# Fitting a nanobody to DivK

How does a binder grip a surface where greasy side chains lie among charges of both signs? Covering a leucine can be favorable, but covering an arginine or aspartate strips away water that a polar partner must replace. This is the problem posed by our site on DivK, a polar-differentiation response regulator from Betaproteobacteria. Every structure and effect on binding here is a model's prediction, presumably a reasonable guess, and none has been measured.

Target sequence: MGRRLLLVEDDERSRRLLVDVLGYYGFEVVSVGSGEEAIEVARRSLPDAALLDIQLPGISGFEVLAALRSMQGTDRLPILAVTASVMHEERARILEAGFDAYVPKPVNIRELTELLQRLLPESGPHDRG

Starting nanobody: QVQLVESGGGLVQAGGSLRLSCAASGRTSILRSMGWFRQAQGKEREFVATILLRTGRTYYTNSVKGRFTISRDDATNTVYLQMNSLKPEDTAIYYCAANSFIPPGEETEPEEVDYWGQGTQVTVSS

A model of the two together, with the target as the first chain:
Amino acid sequence: MGRRLLLVEDDERSRRLLVDVLGYYGFEVVSVGSGEEAIEVARRSLPDAALLDIQLPGISGFEVLAALRSMQGTDRLPILAVTASVMHEERARILEAGFDAYVPKPVNIRELTELLQRLLPESGPHDRG
Amino acid sequence: QVQLVESGGGLVQAGGSLRLSCAASGRTSILRSMGWFRQAQGKEREFVATILLRTGRTYYTNSVKGRFTISRDDATNTVYLQMNSLKPEDTAIYYCAANSFIPPGEETEPEEVDYWGQGTQVTVSS
């Protein structure tokens, strides 16, 4: 099962949209509205990738990142930042903190799904060549 | 600033092997992928191979699949291209490439590359 996503997004409407669309593209999405919930979910079962809103009520996406990286087995776990900011300094900060990529808002679904497919193993019988 | 230094090029007979190396230095913590392109005389620079630095996943252009292997050494920020069963049509300048992003496609276009090395010549004689 190589396509489980942890989605952390506090806005219910945005979260619902992403769950629906990513599910259509074949991802298993576990979505939560807070960083604290994200850490609890990941502790019980690691996802294959995480998509973290940087700005969350309570602990931030940067704090969630740090917590996920402290868990055993997360060295190769892709963790992507979702951000409204496209400024060069913010992108550098996101990368230096240890996010593998950033996803600007509003989310381009085609670009997001293509990125996830490169980062995650293919599911089913497509393992050949 | 990221600097890429290639090595390992040279002259080899068809059917032979070469191993190219690319050492990255400077602000390497922002890098997310590294790879190789090549440019034959009179042709445009073309994608050869890439490796995603977080996951280790690799991608190759069709003409080199099964013959070339890209790998990395995380401790030294060095990427290698092992080239086996070389053919005269593999003759080119080989460029190391690195990006601070993971491209949405499987192959990277030359205009998408953030950092280039200076290139190393590979010549395969018949």
């Amino acid at each position: 099962m190589g396509r489980r996503l942890l989605l952390v997004e506090d806005d219910e409407r945005s979260r619902r949209l992403l769950v629906d669309v990513l599910g259509y593209y074949g991802f298993e999405v576990v979505s939560v509205g807070s960083g604290e919930e994200a850490i609890e979910v990941a502790r019980r079962s690691l996802p294959d990738a995480a998509l973290l809103d940087i700005q969350l009520p309570g602990i931030s996406g940067f704090e969630v990142l740090a917590a996920l990286r402290s868990m055993q087995g997360t060295d190769r776990l892709p963790i992507l930042a979702v951000t409204a900011s496209v400024m060069h300094e913010e992108r550098a900060r996101i990368l230096e903190a240890g996010f593998d990529a950033y996803v600007p808002k509003p989310v381009n679904i085609r670009e997001l799904t293509e990125l996830l497919q490169r980062l995650l193993p293919e599911s089913g019988p497509h393992d050949r060549g | 600033q990221v600097q890429l230094v290639e090595s390992g090029g040279g002259l080899v007979q068809a059917g032979g092997s070469l191993r190219l190396s690319c050492a990255a230095s400077g602000r390497t913590s922002i890098l997310r992928s590294m790879g190789w392109f090549r440019q034959a005389q009179g042709k445009e620079r073309e994608f050869v191979a890439t490796i995603l630095l977080r996951t280790g996943r690799t991608y190759y252009t069709n003409s080199v699949k099964g013959r070339f292997t890209i790998s990395r050494d995380d401790a030294t920020n060095t990427v290698y291209l092992q080239m086996n069963s070389l053919k005269p049509e593999d003759t080119a300048i080989y460029y190391c490439a690195a990006n601070s992003f993971i491209p949405p496609g499987e192959e990277t276009e030359p205009e998408e590359v953030d950092y280039w090395g200076q290139g190393t010549q590979v010549t395969v004689s018949s």

Residues are numbered sequentially along each chain, without an antibody numbering scheme. Every mutation is in the nanobody, and each trial is built on and compared with the running best.

## Trial 1: R54M

R54, in CDR2, forms a salt bridge with target D100 and hydrogen bonds to the backbone of D75 and G98, but lies near the like-charged R69. Would neutral methionine do better?

Prediction: R54M is expected to be a far weaker binder. The model cannot place it reliably, suggesting that arginine's polar bonds outweigh any repulsion.

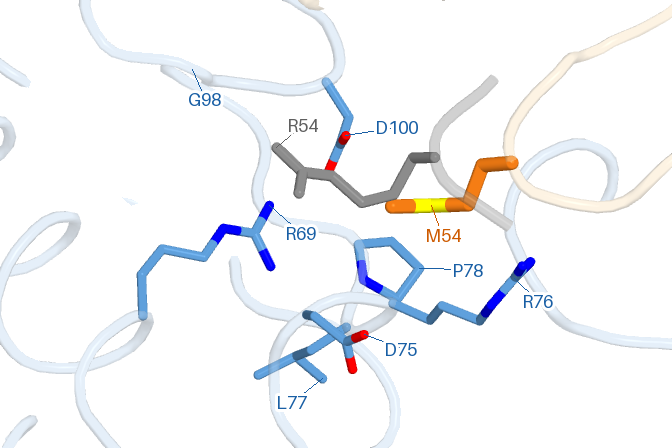
R54M near target R69, D75 and D100, with the old side chain gray, the new one orange and target residues blue. Throughout, dashed lines are the polar contacts of just the one model drawn; a bond that most other predictions lack is treated as absent in the text.

## Trial 2: G105R

The backbone of G105, in CDR3, hydrogen-bonds to target R118. What happens if we add a long, positive side chain?

Prediction: The ranking hardly moves. R105 only grazes R118, while framework D74 gains a salt bridge to target R76, perhaps offsetting the lost bond.

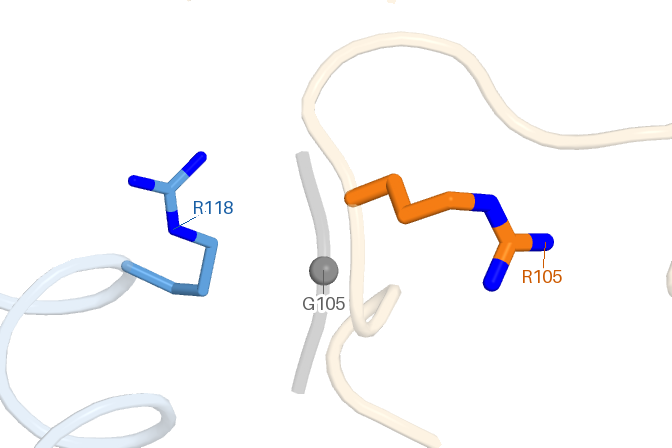
G105R beside target R118.

## Trial 3: T55V

T55, in CDR2, rests against target P78, and its backbone bonds to R76. Valine swaps its hydroxyl for a methyl. Does that matter?

Prediction: T55V ranks better and becomes the running best. V55 only brushes target R76, P78 and L119. Nanobody D74 pairs with R76, and Y59 loses its bond to target R118. A nonpolar group may suit the neighboring proline and leucine, though the contacts do not clearly explain the gain.

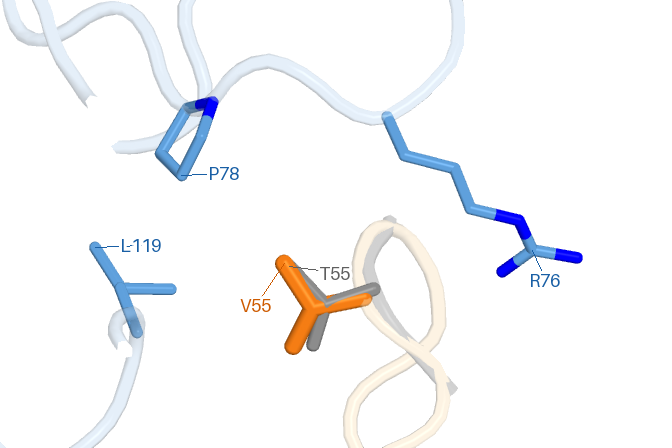
T55V among target R76, P78 and L119.

## Trial 4: S29F

S29, in CDR1, makes only glancing contact with target L95 and E96. Is an aromatic ring useful here?

Prediction: S29F is expected to make little difference. The ring lies against E96, but nanobody R32 loses its contact with L95 and a bond to the target D100 backbone, so the changes may cancel.

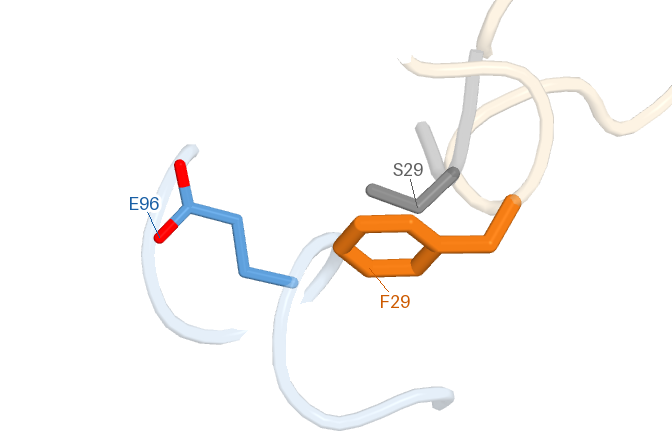
S29F beside target E96.

## Trial 5: I102Y

I102, in CDR3, nestles against target L115 and L119. How does a larger side chain with a hydroxyl fare?

Prediction: It ranks about the same. Y102 keeps both leucine contacts and hydrogen-bonds to target D100. Burying a polar group may cost what the bond earns.

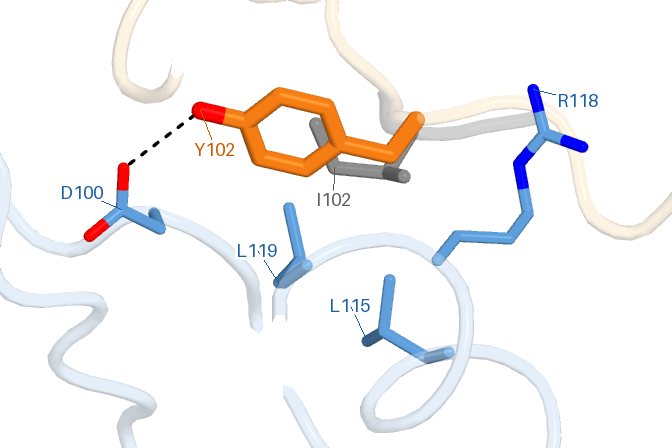
I102Y among target D100, L115 and L119.

## Trial 6: D114S

D114, in CDR3, has no lasting contact with the target. Can serine take its place?

Prediction: D114S is far less likely to bind, by the model, which finds no dependable arrangement for the complex. Interface contacts do not explain this; the aspartate may help shape its own loop.

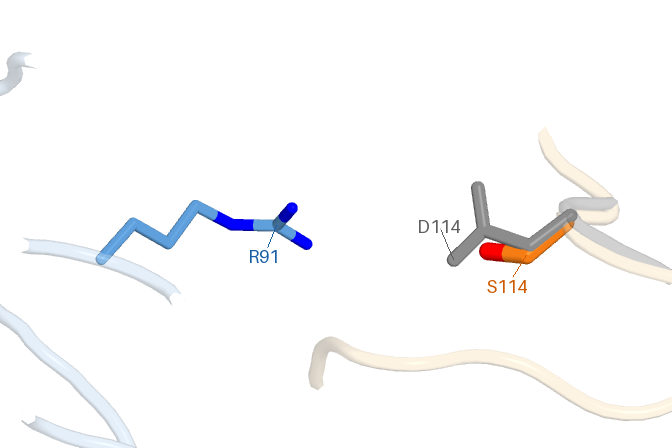
D114S near target R91, with the variant laid onto the earlier design's pose.

## Trial 7: R54Q and G56I

R54 bonds to target D75, R76, G98 and D100, while nearby G56 skims R76. What do a neutral amide and a branched side chain bring?

Prediction: Together they are expected to hurt badly, leaving the docking uncertain. Glutamine cannot form the salt bridge, and isoleucine could strain the loop, but their effects cannot be separated.

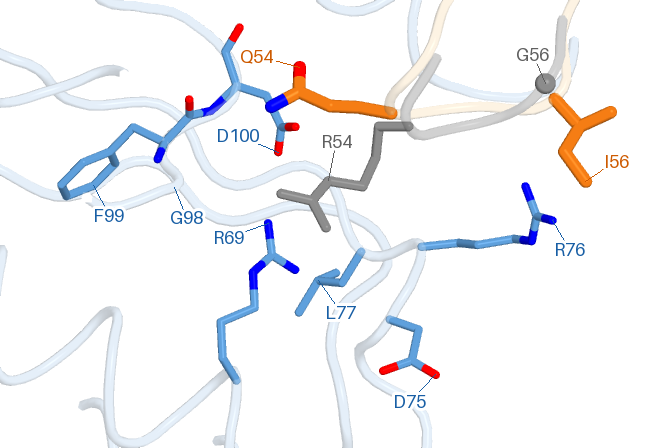
R54Q and G56I near target D75, R76 and D100, with the variant laid onto the earlier design's pose.

## Trial 8: P103L

P103, in CDR3, makes scant contact with target R118 in the running best. What follows if leucine replaces its rigid ring?

Prediction: P103L is expected to be a much stronger binder, and it becomes the running best. The L103 backbone hydrogen-bonds to R118. Nanobody R32 gains a salt bridge to target D100 and L52 meets target L119, although R32 and R57 give up some other contacts. Removing proline's constraint plausibly lets the loops settle more favorably.

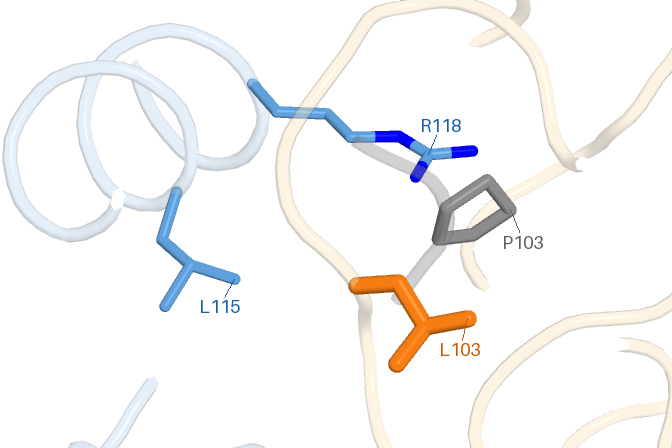
P103L beside target L115 and R118.

## Trial 9: R54H and E106D

R54 pairs with target D100, and E106, in CDR3, lightly touches target R118. Will shorter side chains serve at both positions?

Prediction: The pair ranks far worse. H54 retains only contact with target R76, and nanobody R32 loses its bonds to target L95 and F99. D106 remains peripheral, so histidine is the likelier cause, though neither mutation is tested alone.

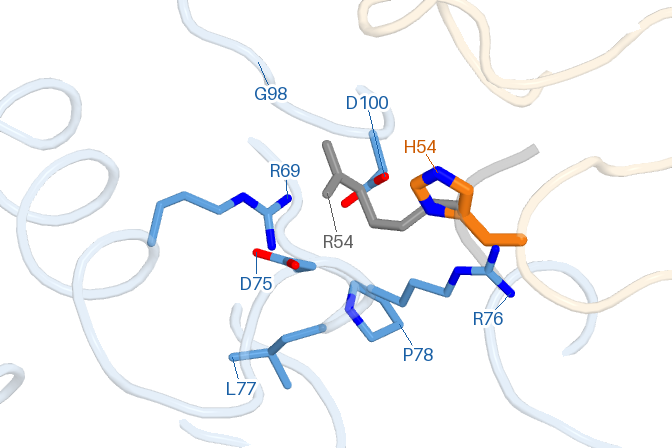
R54H near target D75, R76 and D100.

## Trial 10: R32S

R32, in CDR1, bonds to the backbone of target L95 and F99 and forms a salt bridge with D100. Is a small polar residue enough?

Prediction: R32S is expected to be a weaker binder. Serine hardly reaches F99 and D100, and presumably lacks the length and charge to replace those bonds.

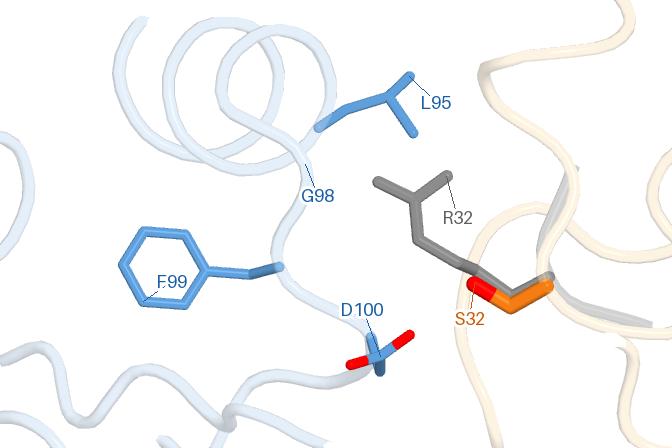
R32S near target L95, F99 and D100.

## Trial 11: R54A

R54 lies against target R69 and R76 while bonding to D75 and D100. What if we trim it to a methyl group?

Prediction: R54A is expected to hurt greatly. Alanine just grazes R76, and nanobody R32 shifts toward target R69 and G98, abandoning its bonds to L95 and F99. R54 may therefore also help keep R32 in place.

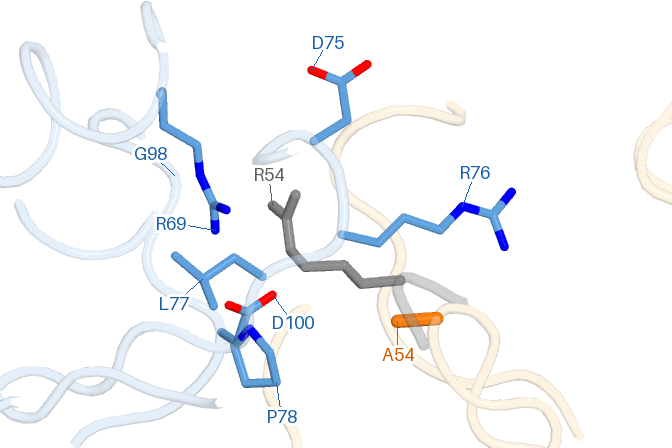
R54A near target R69, R76 and D100.

## Trial 12: S100D

Nanobody S100, in CDR3, sits against target L95. Is a negative charge welcome here?

Prediction: The ranking is essentially unchanged. The new aspartate keeps the L95 contact and forms a salt bridge with target R91. That pairing may only repay the cost of shedding water.

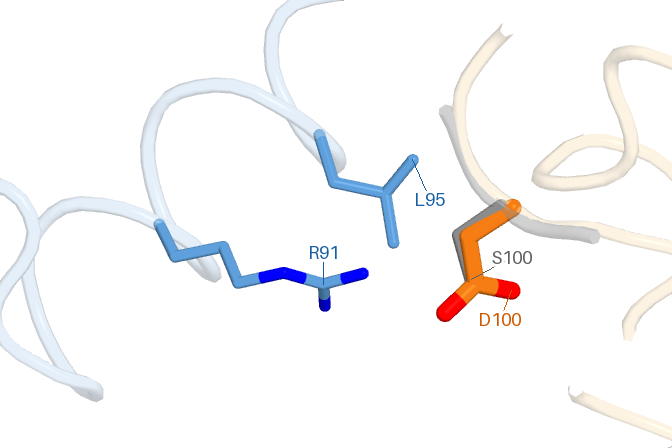
S100D beside target R91 and L95.

## Trial 13: R57V and S100Q

R57, in CDR2, bonds to the target R118 backbone and lies along L119 and L120, while S100 touches target L95. How do valine and glutamine compare?

Prediction: Together they are expected to help, and both enter the running best. V57 meets target P121, and Q100 keeps the L95 contact. A compact nonpolar residue may suit that proline, but neither mutation can claim the credit alone.

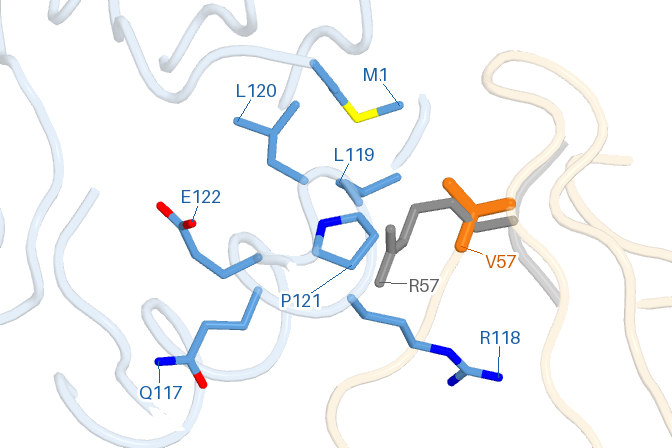
R57V near target R118, L119, L120 and P121.

## Trial 14: R54Y

R54 now touches target L77 as well, alongside its bonds to D75, R76 and D100. Can tyrosine offer comparable bulk and hydrogen bonding?

Prediction: R54Y is much less likely to bind, by the model, and has no trustworthy placement. A ring and hydroxyl apparently cannot replace arginine's flexible reach and charged tip.

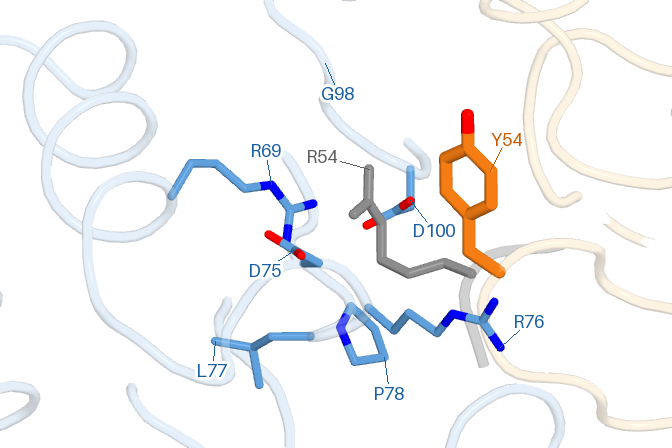
R54Y near target D75, R76, L77 and D100.

## Trial 15: F101I and P104V

In CDR3, F101 covers target I94, L95, A101 and Y102, while P104 leans on target E111, E114 and L115. Are branched nonpolar residues equivalent?

Prediction: This variant ranks far worse, and the model settles on no clear complex. Losing the broad aromatic face, the proline's shape, or both could be responsible.

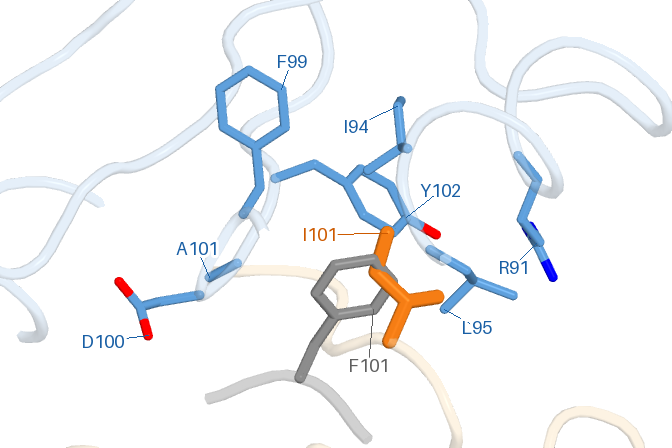
F101I among target I94, L95, A101 and Y102.

## Trial 16: I102M

I102 shares a backbone hydrogen bond with target D100 and contacts L115 and L119. What does an unbranched, flexible side chain do?

Prediction: I102M is expected to be a far weaker binder. M102 keeps the backbone bond and reaches target A101 but leaves L115, while nanobody L52 loses target L119. Isoleucine and tyrosine both touch L115, so covering that leucine may matter.

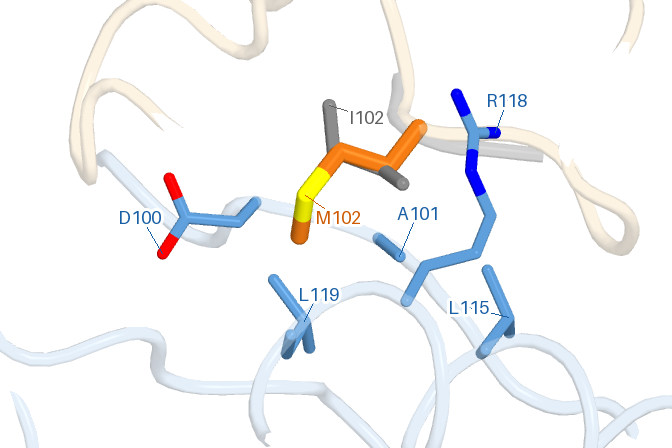
I102M among target A101, L115 and L119.

## What this target wants

The best design carries T55V, R57V, S100Q and P103L. It ranks far better than the start, and its interface is predicted with confidence.

Final nanobody: QVQLVESGGGLVQAGGSLRLSCAASGRTSILRSMGWFRQAQGKEREFVATILLRVGVTYYTNSVKGRFTISRDDATNTVYLQMNSLKPEDTAIYYCAANQFILPGEETEPEEVDYWGQGTQVTVSS

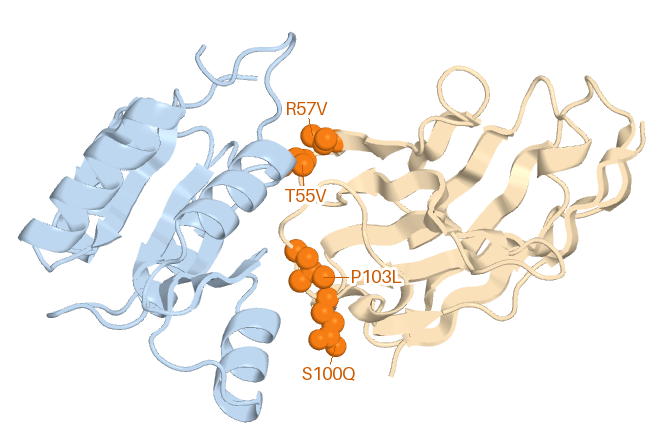
The whole final complex, with DivK pale blue, the nanobody pale orange and side chains that differ from the start as orange spheres.

The predictions favor arginines at nanobody positions 54 and 32, where long, positive side chains reach target D100 and the surrounding backbone. Every variant lacking R54 ranks far worse, despite that arginine's closeness to target R69.

They also favor nonpolar cover from CDR3: F101 over target I94 and L95, isoleucine or tyrosine at 102 against L115 and L119, and P104 beside L115, though F101 and P104 are only tested together. Leucine is preferred to proline at 103, where the backbone bonds to target R118. In CDR2, valine suits position 55 near target P78, and valine at 57 near P121 is favored in combination with Q100.

The predictions argue against replacing either of those key arginines, putting methionine at 102, or assuming that a residue such as nanobody D114 is dispensable because it has no steady target contact. Extra bulk at 29 or charge at 100 or 105 brings no expected gain, so a new contact alone is not enough reason to keep a mutation.